# A nanobody against a DUF1428 protein, step by step

Our starting design was a nanobody that sat against its target mainly through its CDR3 loop, with a little contact from CDR2 and the framework. The target was a DUF1428 domain-containing protein from Rhodobacterales. Every structure and effect here was predicted by computer and assessed at the binding interface, and none was measured.

Target sequence: MAYTDLFIAPISAAKKDDYTAFCMETQKMILGYGALACSDFWPDDVPDGKLTSLPLAVMLEDGEAVTVGLVVWPDKATRDAGWEKMMSDASNMEMPFDGKRLIFGGFTTIAETRA

Starting nanobody: QVQLVESGGGLVQAGGSLRLSCAASGRTSDIQVMGWYRQAPGKQRELVAAIDTRGITGYGDFVKGRFTISRGNAKNTVYLQMNSLSVEDTAVYYCAASDHAIWPLYFRHPEFYDYWGQGTQVTVSS

A model of the two together, with the target as the first chain:
């Protein structure tokens, strides 16, 4: 059963191009570790919310964009090994977002339909 | 409101082994990450190993498979098994903990850790 990591982070809107380049570089590494797919998204139609929302969840500040990333792995074992290897390979890599506001989690697939 | 106490440090011959322990006390139920940092004289504090509540681990580049971090049964204790020690491993070893989740690539960033122990000296003689 496929295993998915989800990431949600605030990124300075002025740094969209830098963030895109960072995503493309890290996606190559992650696919090399055995991931099946990587996708990173820029906000287009994201509600502000009142009780909860993606902007509220990351404490989004003025001038920031809330971004979403997905990594699909064939299984949890491959995913765990992949992140361990990335820890070593990317030891000096700077992240373009505030790590304290990064939301992340790992999920098992419970339903999936393709067109 | 979390206290960390290290033990197991000391003098060891090159090629030898040590096992460090860190016990957390106080409000330990919210601890999400525990780990070990070290600092040699004149150097910056650097990650040795960290482990989160899911068992995800991270190691400093210098470890090269020689050290292993593990958690005790009651989530408030971590151990560092240190094998094949060399003189370059001589340092004060600090236990660190965070009460929030840390993405593993940030295990190397000491600013994400909320609590620090007093440190235990490890000295490796030739």
């Amino acid at each position: 059963m496929a295993y998915t990591d989800l990431f949600i982070a605030p990124i300075s809107a002025a740094k969209k191009d830098d963030y895109t380049a960072f995503c493309m570089e890290t996606q190559k590494m992650i696919l090399g570790y055995g991931a099946l797919a990587c996708s990173d998204f820029w906000p287009d139609d994201v509600p502000d919310g009142k009780l909860t929302s993606l902007p509220l969840a990351v404490m989004l500040e003025d001038g920031e964009a809330v971004t979403v990333g997905l990594v699909v792995w064939p299984d949890k074992a491959t995913r765990d090994a992949g992140w361990e290897k990335m820890m070593s390979d990317a030891s000096n890599m700077e992240m373009p977002f505030d790590g304290k506001r990064l939301i992340f989690g790992g999920f098992t697939t419970i339903a999936e339909t393709r067109a | 409101q979390v206290q960390l106490v290290e033990s197991g440090g000391g003098l060891v011959q090159a090629g030898g082994s040590l096992r460090l322990s860190c016990a957390a006390s106080g409000r330990t139920s919210d601890i999400q990450v525990m780990g070990w940092y070290r600092q040699a004289p004149g150097k910056q504090r650097e990650l040795v190993a960290a482990i989160d509540t899911r068992g995800i681990t991270g190691y400093g580049d210098f470890v090269k498979g020689r050290f292993t971090i593990s958690r005790g049964n009651a989530k408030n204790t971590v151990y560092l098994q240190m094998n094949s020690l060399s003189v370059e491993d001589t340092a004060v070893y600090y236990c660190a903990a965070s009460d929030h989740a840390i993405w593993p690539l940030y295990f190397r960033h000491p600013e994400f850790y909320d609590y620090w122990g007093q440190g235990t000296q490890v000295t490796v003689s030739s």

The nanobody's Trp103 lay among the target's Phe7, Trp83, Leu102 and Phe104. Next along the loop, Pro104, Leu105 and Phe107 gathered around target Met87, which sat in a helix. The nanobody's Tyr106 reached target Met95 and Phe97, while its Phe112 rested on target Gly99 and Lys100.

Each step mutated the best nanobody so far, which we'll call the incumbent, and was judged against it.

## 1. Position 56

We began in CDR2 with tyrosine in place of Ile56, and predicted binding hardly moved. Isoleucine had rested against target Asp80, whereas the larger ring only brushed target Arg79, Asp80 and Trp83. A hydrogen bond from framework Asp61 to target Ser91 also disappeared. The starting design remained the incumbent.

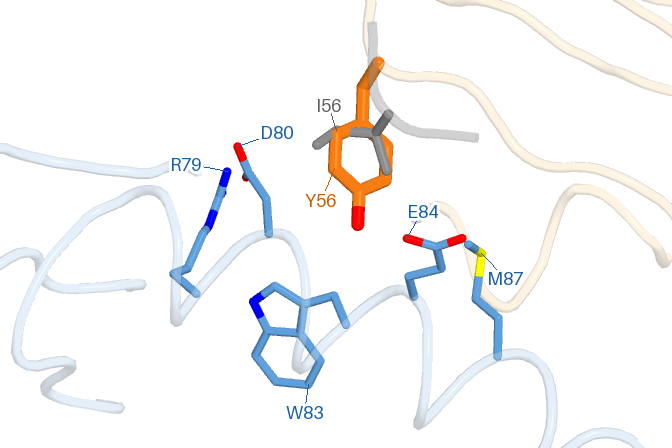
Tyrosine (orange) in place of Ile56 (gray), with target Arg79, Asp80, Trp83, Glu84 and Met87 in blue. Throughout, dashed lines are the polar contacts of just the one model drawn; the discussion ignores those that don't recur across predictions.

## 2. Positions 102 and 105

In CDR3, valine in place of Ile102 and glutamine in place of Leu105 left predicted binding about the same. Valine grazed target Phe104 just as isoleucine had. Leucine had touched three target methionines, Met86, Met87 and Met95, and the polar glutamine kept only Met95. That suggested leucine's other contacts had been worth little. Neither mutation was kept.

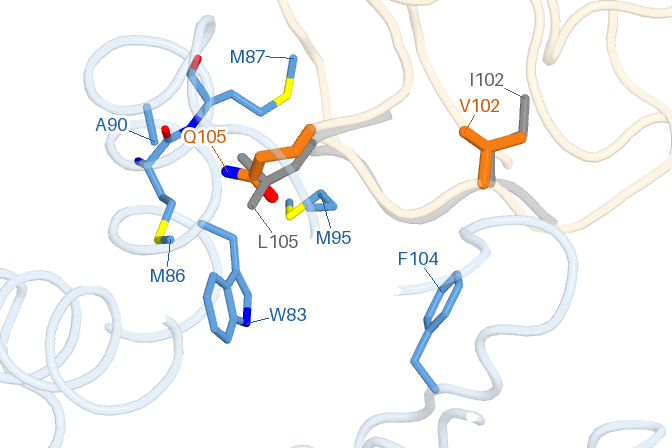
Glutamine in place of Leu105 and valine in place of Ile102, with target Met86, Met87, Met95 and Phe104.

## 3. Position 105

Proline in place of Leu105 was predicted to improve binding greatly. It gave up target Met87 and Met95, kept Met86 and settled against Trp83. Around it, the nanobody's Trp103 gained target Met86, its Tyr106 traded target Gly99 for Leu102, and its Pro104 eased off target Met87. Framework Asp61 moved its hydrogen bond from target Ser91 to Ser88.

Proline restricts the backbone, and its compact ring pairs well with aromatic side chains, so it may have both shaped the loop and suited the target's tryptophan. This design became the incumbent.

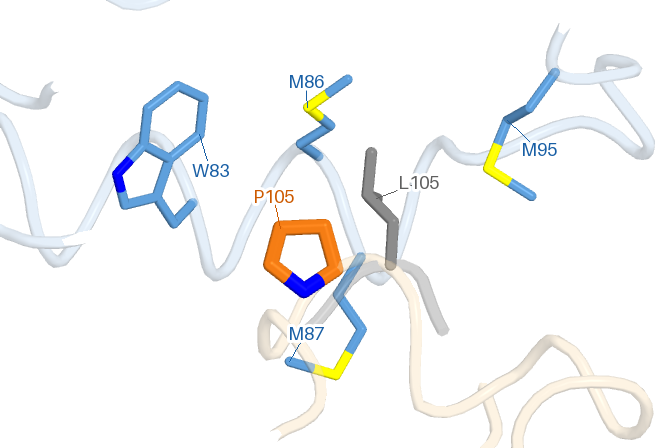
Proline in place of Leu105, with target Trp83, Met86, Met87 and Met95.

## 4. Positions 105 and 106

Next came phenylalanine in place of Pro105 and threonine in place of Tyr106, a pair predicted to impair binding severely. Phenylalanine touched target Met86, Met87, Ala90 and Met95 but missed Trp83. Threonine kept target Met95 and lost Phe97 and Leu102. Among other losses, the nanobody's Trp103 came away from target Met86. The loop had probably become less well seated, though we couldn't divide the blame between the mutations. The incumbent stayed.

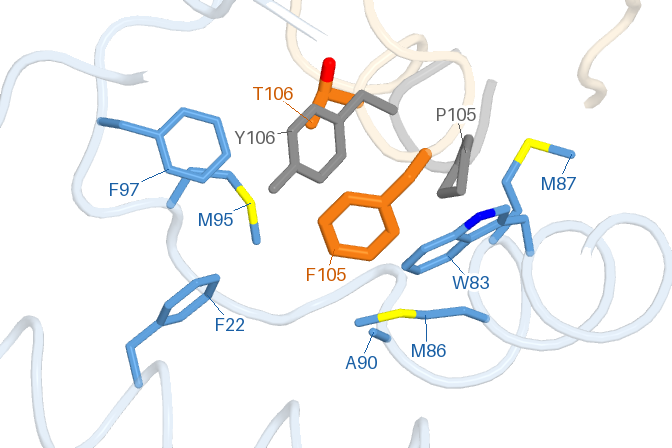
Phenylalanine in place of Pro105 and threonine in place of Tyr106, with target Trp83, Met86, Met87, Met95 and Phe97.

## 5. Position 105

On its own, methionine in place of Pro105 was predicted to impair binding sharply. The flexible side chain reached target Met86 and Met95 but not Trp83, and again the nanobody's Trp103 lost target Met86. Being hydrophobic was apparently not enough here, which pointed to proline's shape and stiffness. Proline was retained.

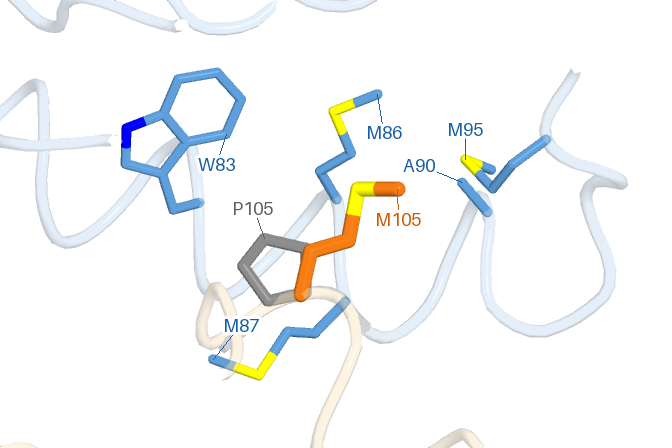
Methionine in place of Pro105, with target Trp83, Met86 and Met95.

## 6. Position 102

Valine in place of Ile102, this time alone, made no appreciable difference to predicted binding. Both side chains merely skimmed target Phe104, so trimming a methyl group removed little from the interface. The incumbent kept its isoleucine.

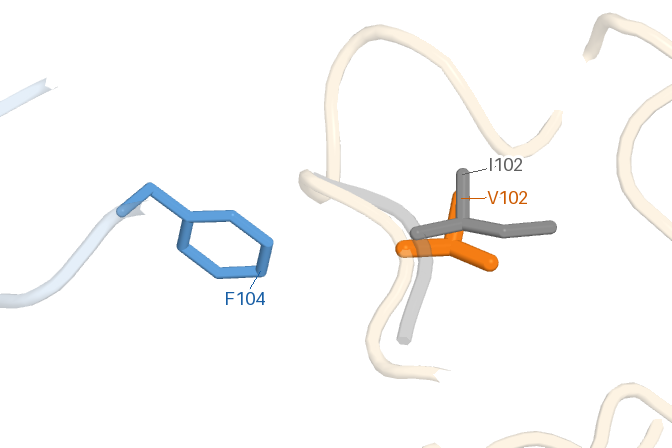
Valine in place of Ile102, with target Phe104.

## 7. Positions 105 and 112

Serine in place of Pro105, together with histidine in place of Phe112, was predicted to impair binding heavily. Proline had lain against target Trp83 and Met86, and phenylalanine against target Met95 and Gly99. The variant couldn't be placed reliably on the target, so we had no new contacts to interpret. Given step 5, losing proline was a plausible cause, though histidine may have contributed. Both mutations were dropped.

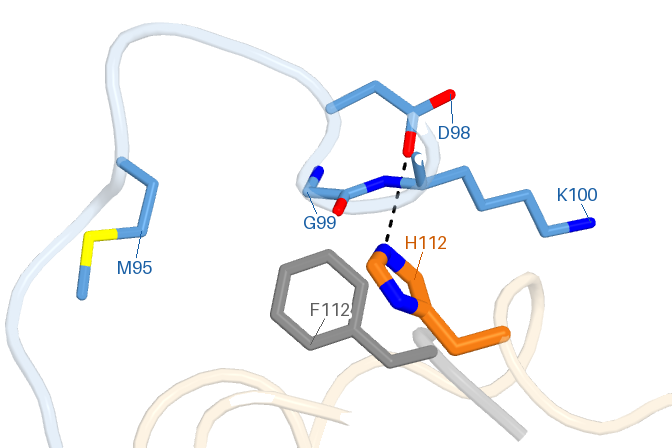
Histidine in place of Phe112, with target Met95, Asp98, Gly99 and Lys100.

## 8. Position 106

With glycine in place of Tyr106, predicted binding was essentially unchanged. Tyrosine had covered target Met95, Phe97 and Leu102, and glycine made no lasting contact at all. However, the nanobody's Trp103 picked up target Met95 and Phe97, perhaps compensating for the missing ring. A residue with many contacts could evidently still be dispensable. With nothing gained overall, tyrosine stayed.

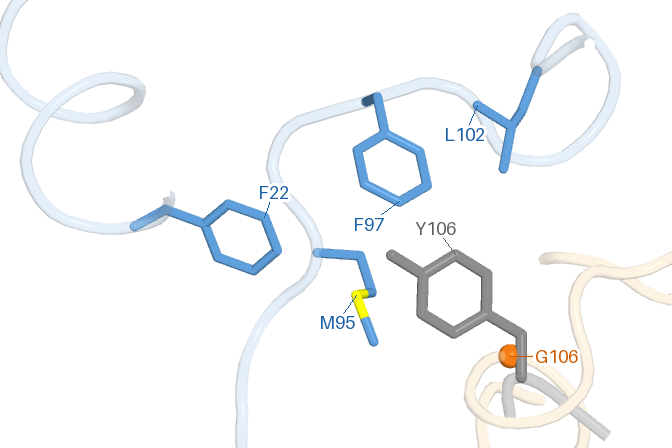
Glycine in place of Tyr106, with target Phe22, Met95, Phe97 and Leu102.

## 9. Position 103

Leucine in place of Trp103 was predicted to impair binding by a wide margin. It still reached the target's strand residues Phe7, Leu102 and Phe104, but no longer the helix residues Trp83 and Met86. The nanobody's Tyr106 also lost target Leu102, and its Phe112 lost target Met95. Tryptophan's broad double ring seemed to bridge strands and helix across a gap too wide for leucine. The incumbent held.

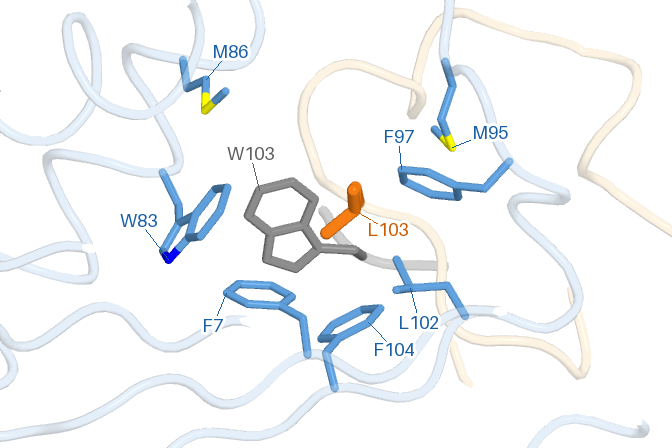
Leucine in place of Trp103, with target Phe7, Trp83, Met86, Leu102 and Phe104.

## 10. Position 111

Valine in place of Glu111 was predicted neither to improve nor to impair binding noticeably. Glutamate had only glancing contact with target Met95 and Lys100, and valine with Lys100 alone. The acid had formed no salt bridge with that lysine, which may be why its charge wasn't missed. The mutation wasn't carried forward.

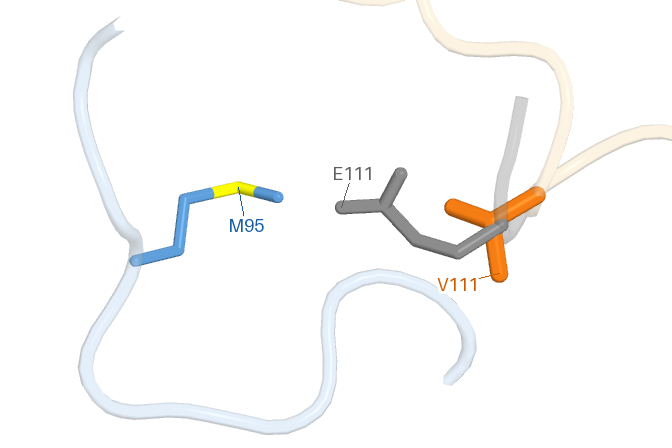
Valine in place of Glu111, with target Met95.

## 11. Position 104

This step put arginine in place of Pro104 and was predicted to improve binding. Unlike its neighbor at 105, this proline had only grazed the target, at Met87 and Phe104. Arginine lay along target Glu84, formed a salt bridge with it and hydrogen-bonded to the backbone of target Asp80. A long, positive side chain appeared to suit this acidic stretch of helix. The new incumbent carried both Arg104 and Pro105.

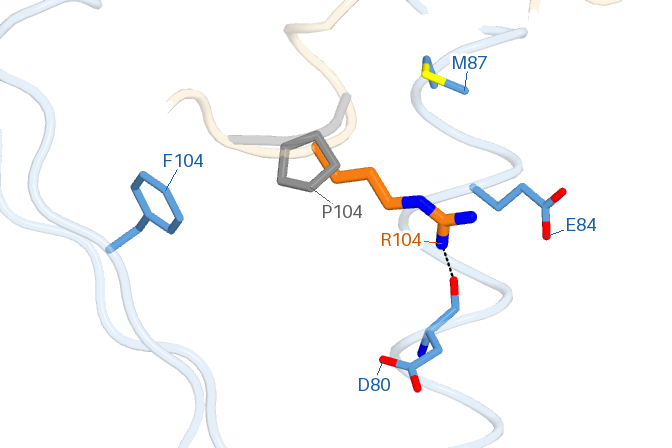
Arginine in place of Pro104, with target Asp80, Glu84, Met87 and Phe104.

## 12. Positions 109 and 112

After glutamine in place of His109 and aspartate in place of Phe112, predicted binding stayed roughly level. Both old side chains had leaned on target Met95, and phenylalanine also on target Gly99 and Lys100. Glutamine just brushed target Met93, and aspartate target Gly99 and Lys100. The nanobody's Tyr106 gained target Gly99, but the contacts didn't fully explain why the losses cost so little. Neither mutation was adopted.

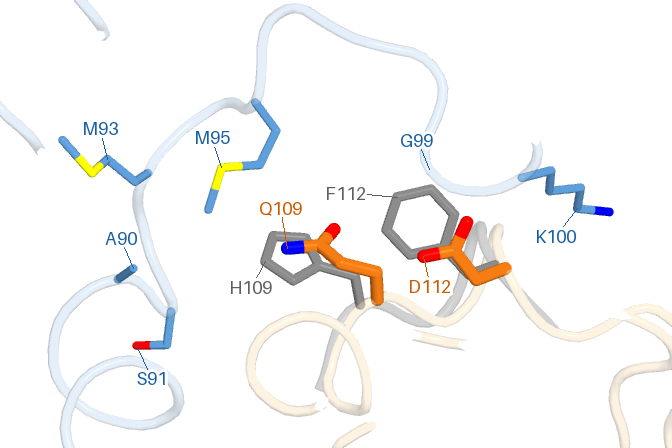
Aspartate in place of Phe112 and glutamine in place of His109, with target Met93, Met95, Gly99 and Lys100.

## 13. Positions 107 and 108

Together, tyrosine in place of Phe107 and serine in place of Arg108 were predicted to improve binding. Tyrosine touched target Met87 more lightly than phenylalanine had. Serine kept arginine's hydrogen bond to that methionine's backbone but shed its packing against target Met87 and Ser91.

The gains came next door. The nanobody's Tyr106 hydrogen-bonded to the backbone of target Met93, and its His109 to those of target Ala90 and Ser91. In exchange, Tyr106 released target Phe97 and Leu102, and His109 released target Met95. The pair may have let the loop resettle along the target's backbone, though neither mutation could be credited alone. Both joined the incumbent.

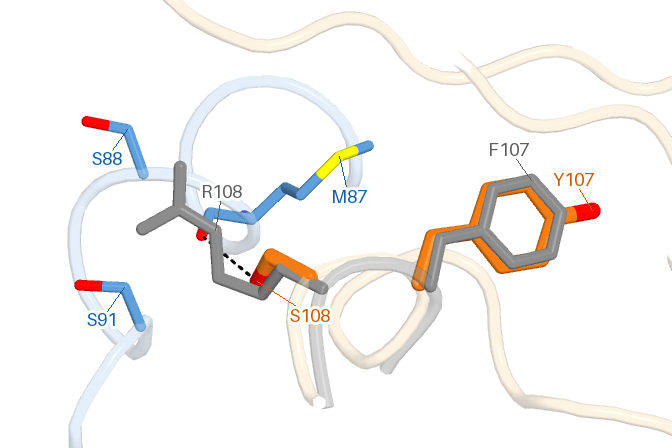
Serine in place of Arg108 and tyrosine in place of Phe107, with target Met87, Ser88 and Ser91.

## 14. Positions 58 and 106

Serine in place of CDR2's Gly58 came with histidine in place of Tyr106, and the combination was predicted to impair binding greatly. Serine pressed on target Met87, which glycine had scarcely reached. Histidine kept target Met95 but lost the backbone hydrogen bond to target Met93, perhaps because it was shorter. The nanobody's Arg104 also stopped packing against target Glu84. Either mutation could have been responsible, since the tolerance for glycine at 106 dated from before that hydrogen bond formed. The incumbent stood.

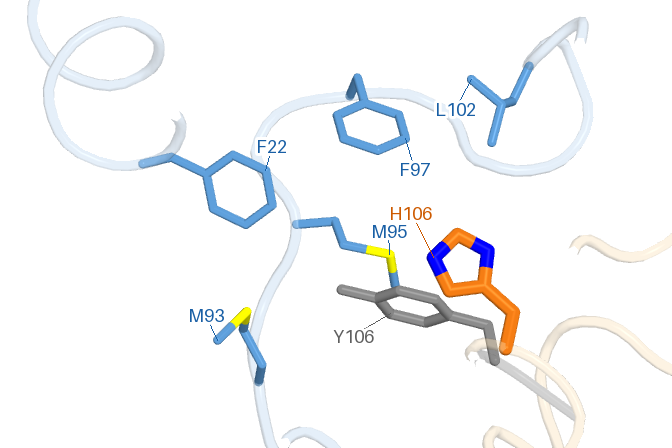
Histidine in place of Tyr106, with target Met93, Met95, Phe97 and Leu102.

## 15. Positions 102 and 111

Leucine in place of Ile102, paired with lysine in place of Glu111, was predicted to impair binding. Leucine skimmed target Phe104 as isoleucine had. Lysine, like glutamate, grazed target Lys100, and it also brushed target Glu94. The loop gained packing on target Met87, Gly99 and Leu102, but its Tyr106 and His109 lost their backbone hydrogen bonds to target Met93 and Ser91, respectively. Those bonds may have mattered more than the added packing. The pair was set aside.

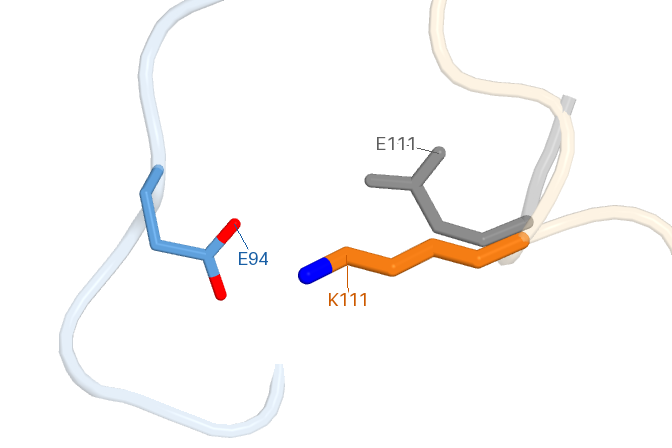
Lysine in place of Glu111, with target Glu94.

## 16. Position 58

A single mutation, leucine in place of Gly58, was predicted to impair binding. Like serine before it, leucine turned a faint touch on target Met87 into firm contact, and again the nanobody's Arg104 lost its packing on target Glu84. The arginine exchanged its backbone hydrogen bond to target Asp80 for a salt bridge, leaned on target Trp83 and approached the like charge of target Arg79. A side chain at 58 may therefore have crowded the arginine out of its preferred position. Glycine stayed.

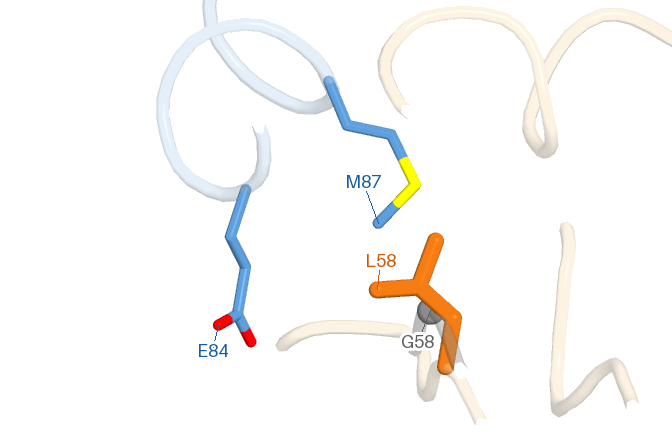
Leucine in place of Gly58, with target Glu84 and Met87.

## What the predictions favored

The best design overall came from step 13 and was predicted to bind far better than the start. It carried arginine in place of Pro104, proline in place of Leu105, tyrosine in place of Phe107 and serine in place of Arg108, and its interface was modelled with confidence.

Final nanobody: QVQLVESGGGLVQAGGSLRLSCAASGRTSDIQVMGWYRQAPGKQRELVAAIDTRGITGYGDFVKGRFTISRGNAKNTVYLQMNSLSVEDTAVYYCAASDHAIWRPYYSHPEFYDYWGQGTQVTVSS

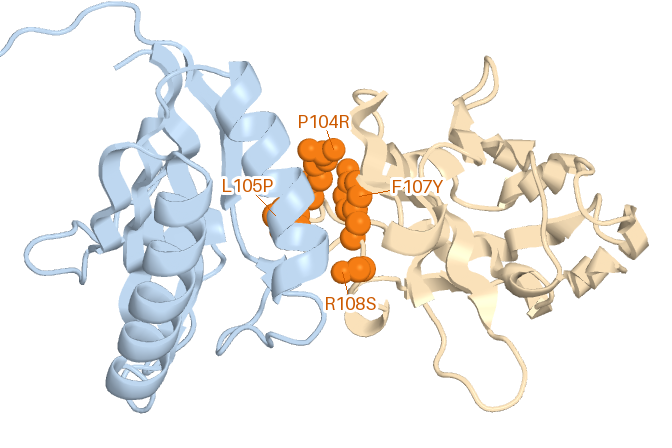
The final complex, with the target pale blue, the nanobody pale orange and the side chains that differ from the start as orange spheres.

For this target, the predictions favored a CDR3 built around a broad aromatic at 103, where tryptophan spanned the target's strands and helix, and a compact, rigid proline at 105, against target Trp83 and Met86. They further favored a long, positive side chain at 104, facing target Asp80 and Glu84. The nanobody's Tyr107 and Ser108 were favored as a pair, with its Tyr106 and His109 hydrogen-bonding to the target's backbone.

Nanobody positions 56, 102, 106, 109, 111 and 112 each tolerated some change, though only in designs that preceded that pair. The changes to avoid, by these predictions, were shrinking the nanobody's Trp103, replacing its Pro105, adding a side chain at its Gly58, and probably anything that broke the loop's hydrogen bonds to the backbone of target Ser91 and Met93.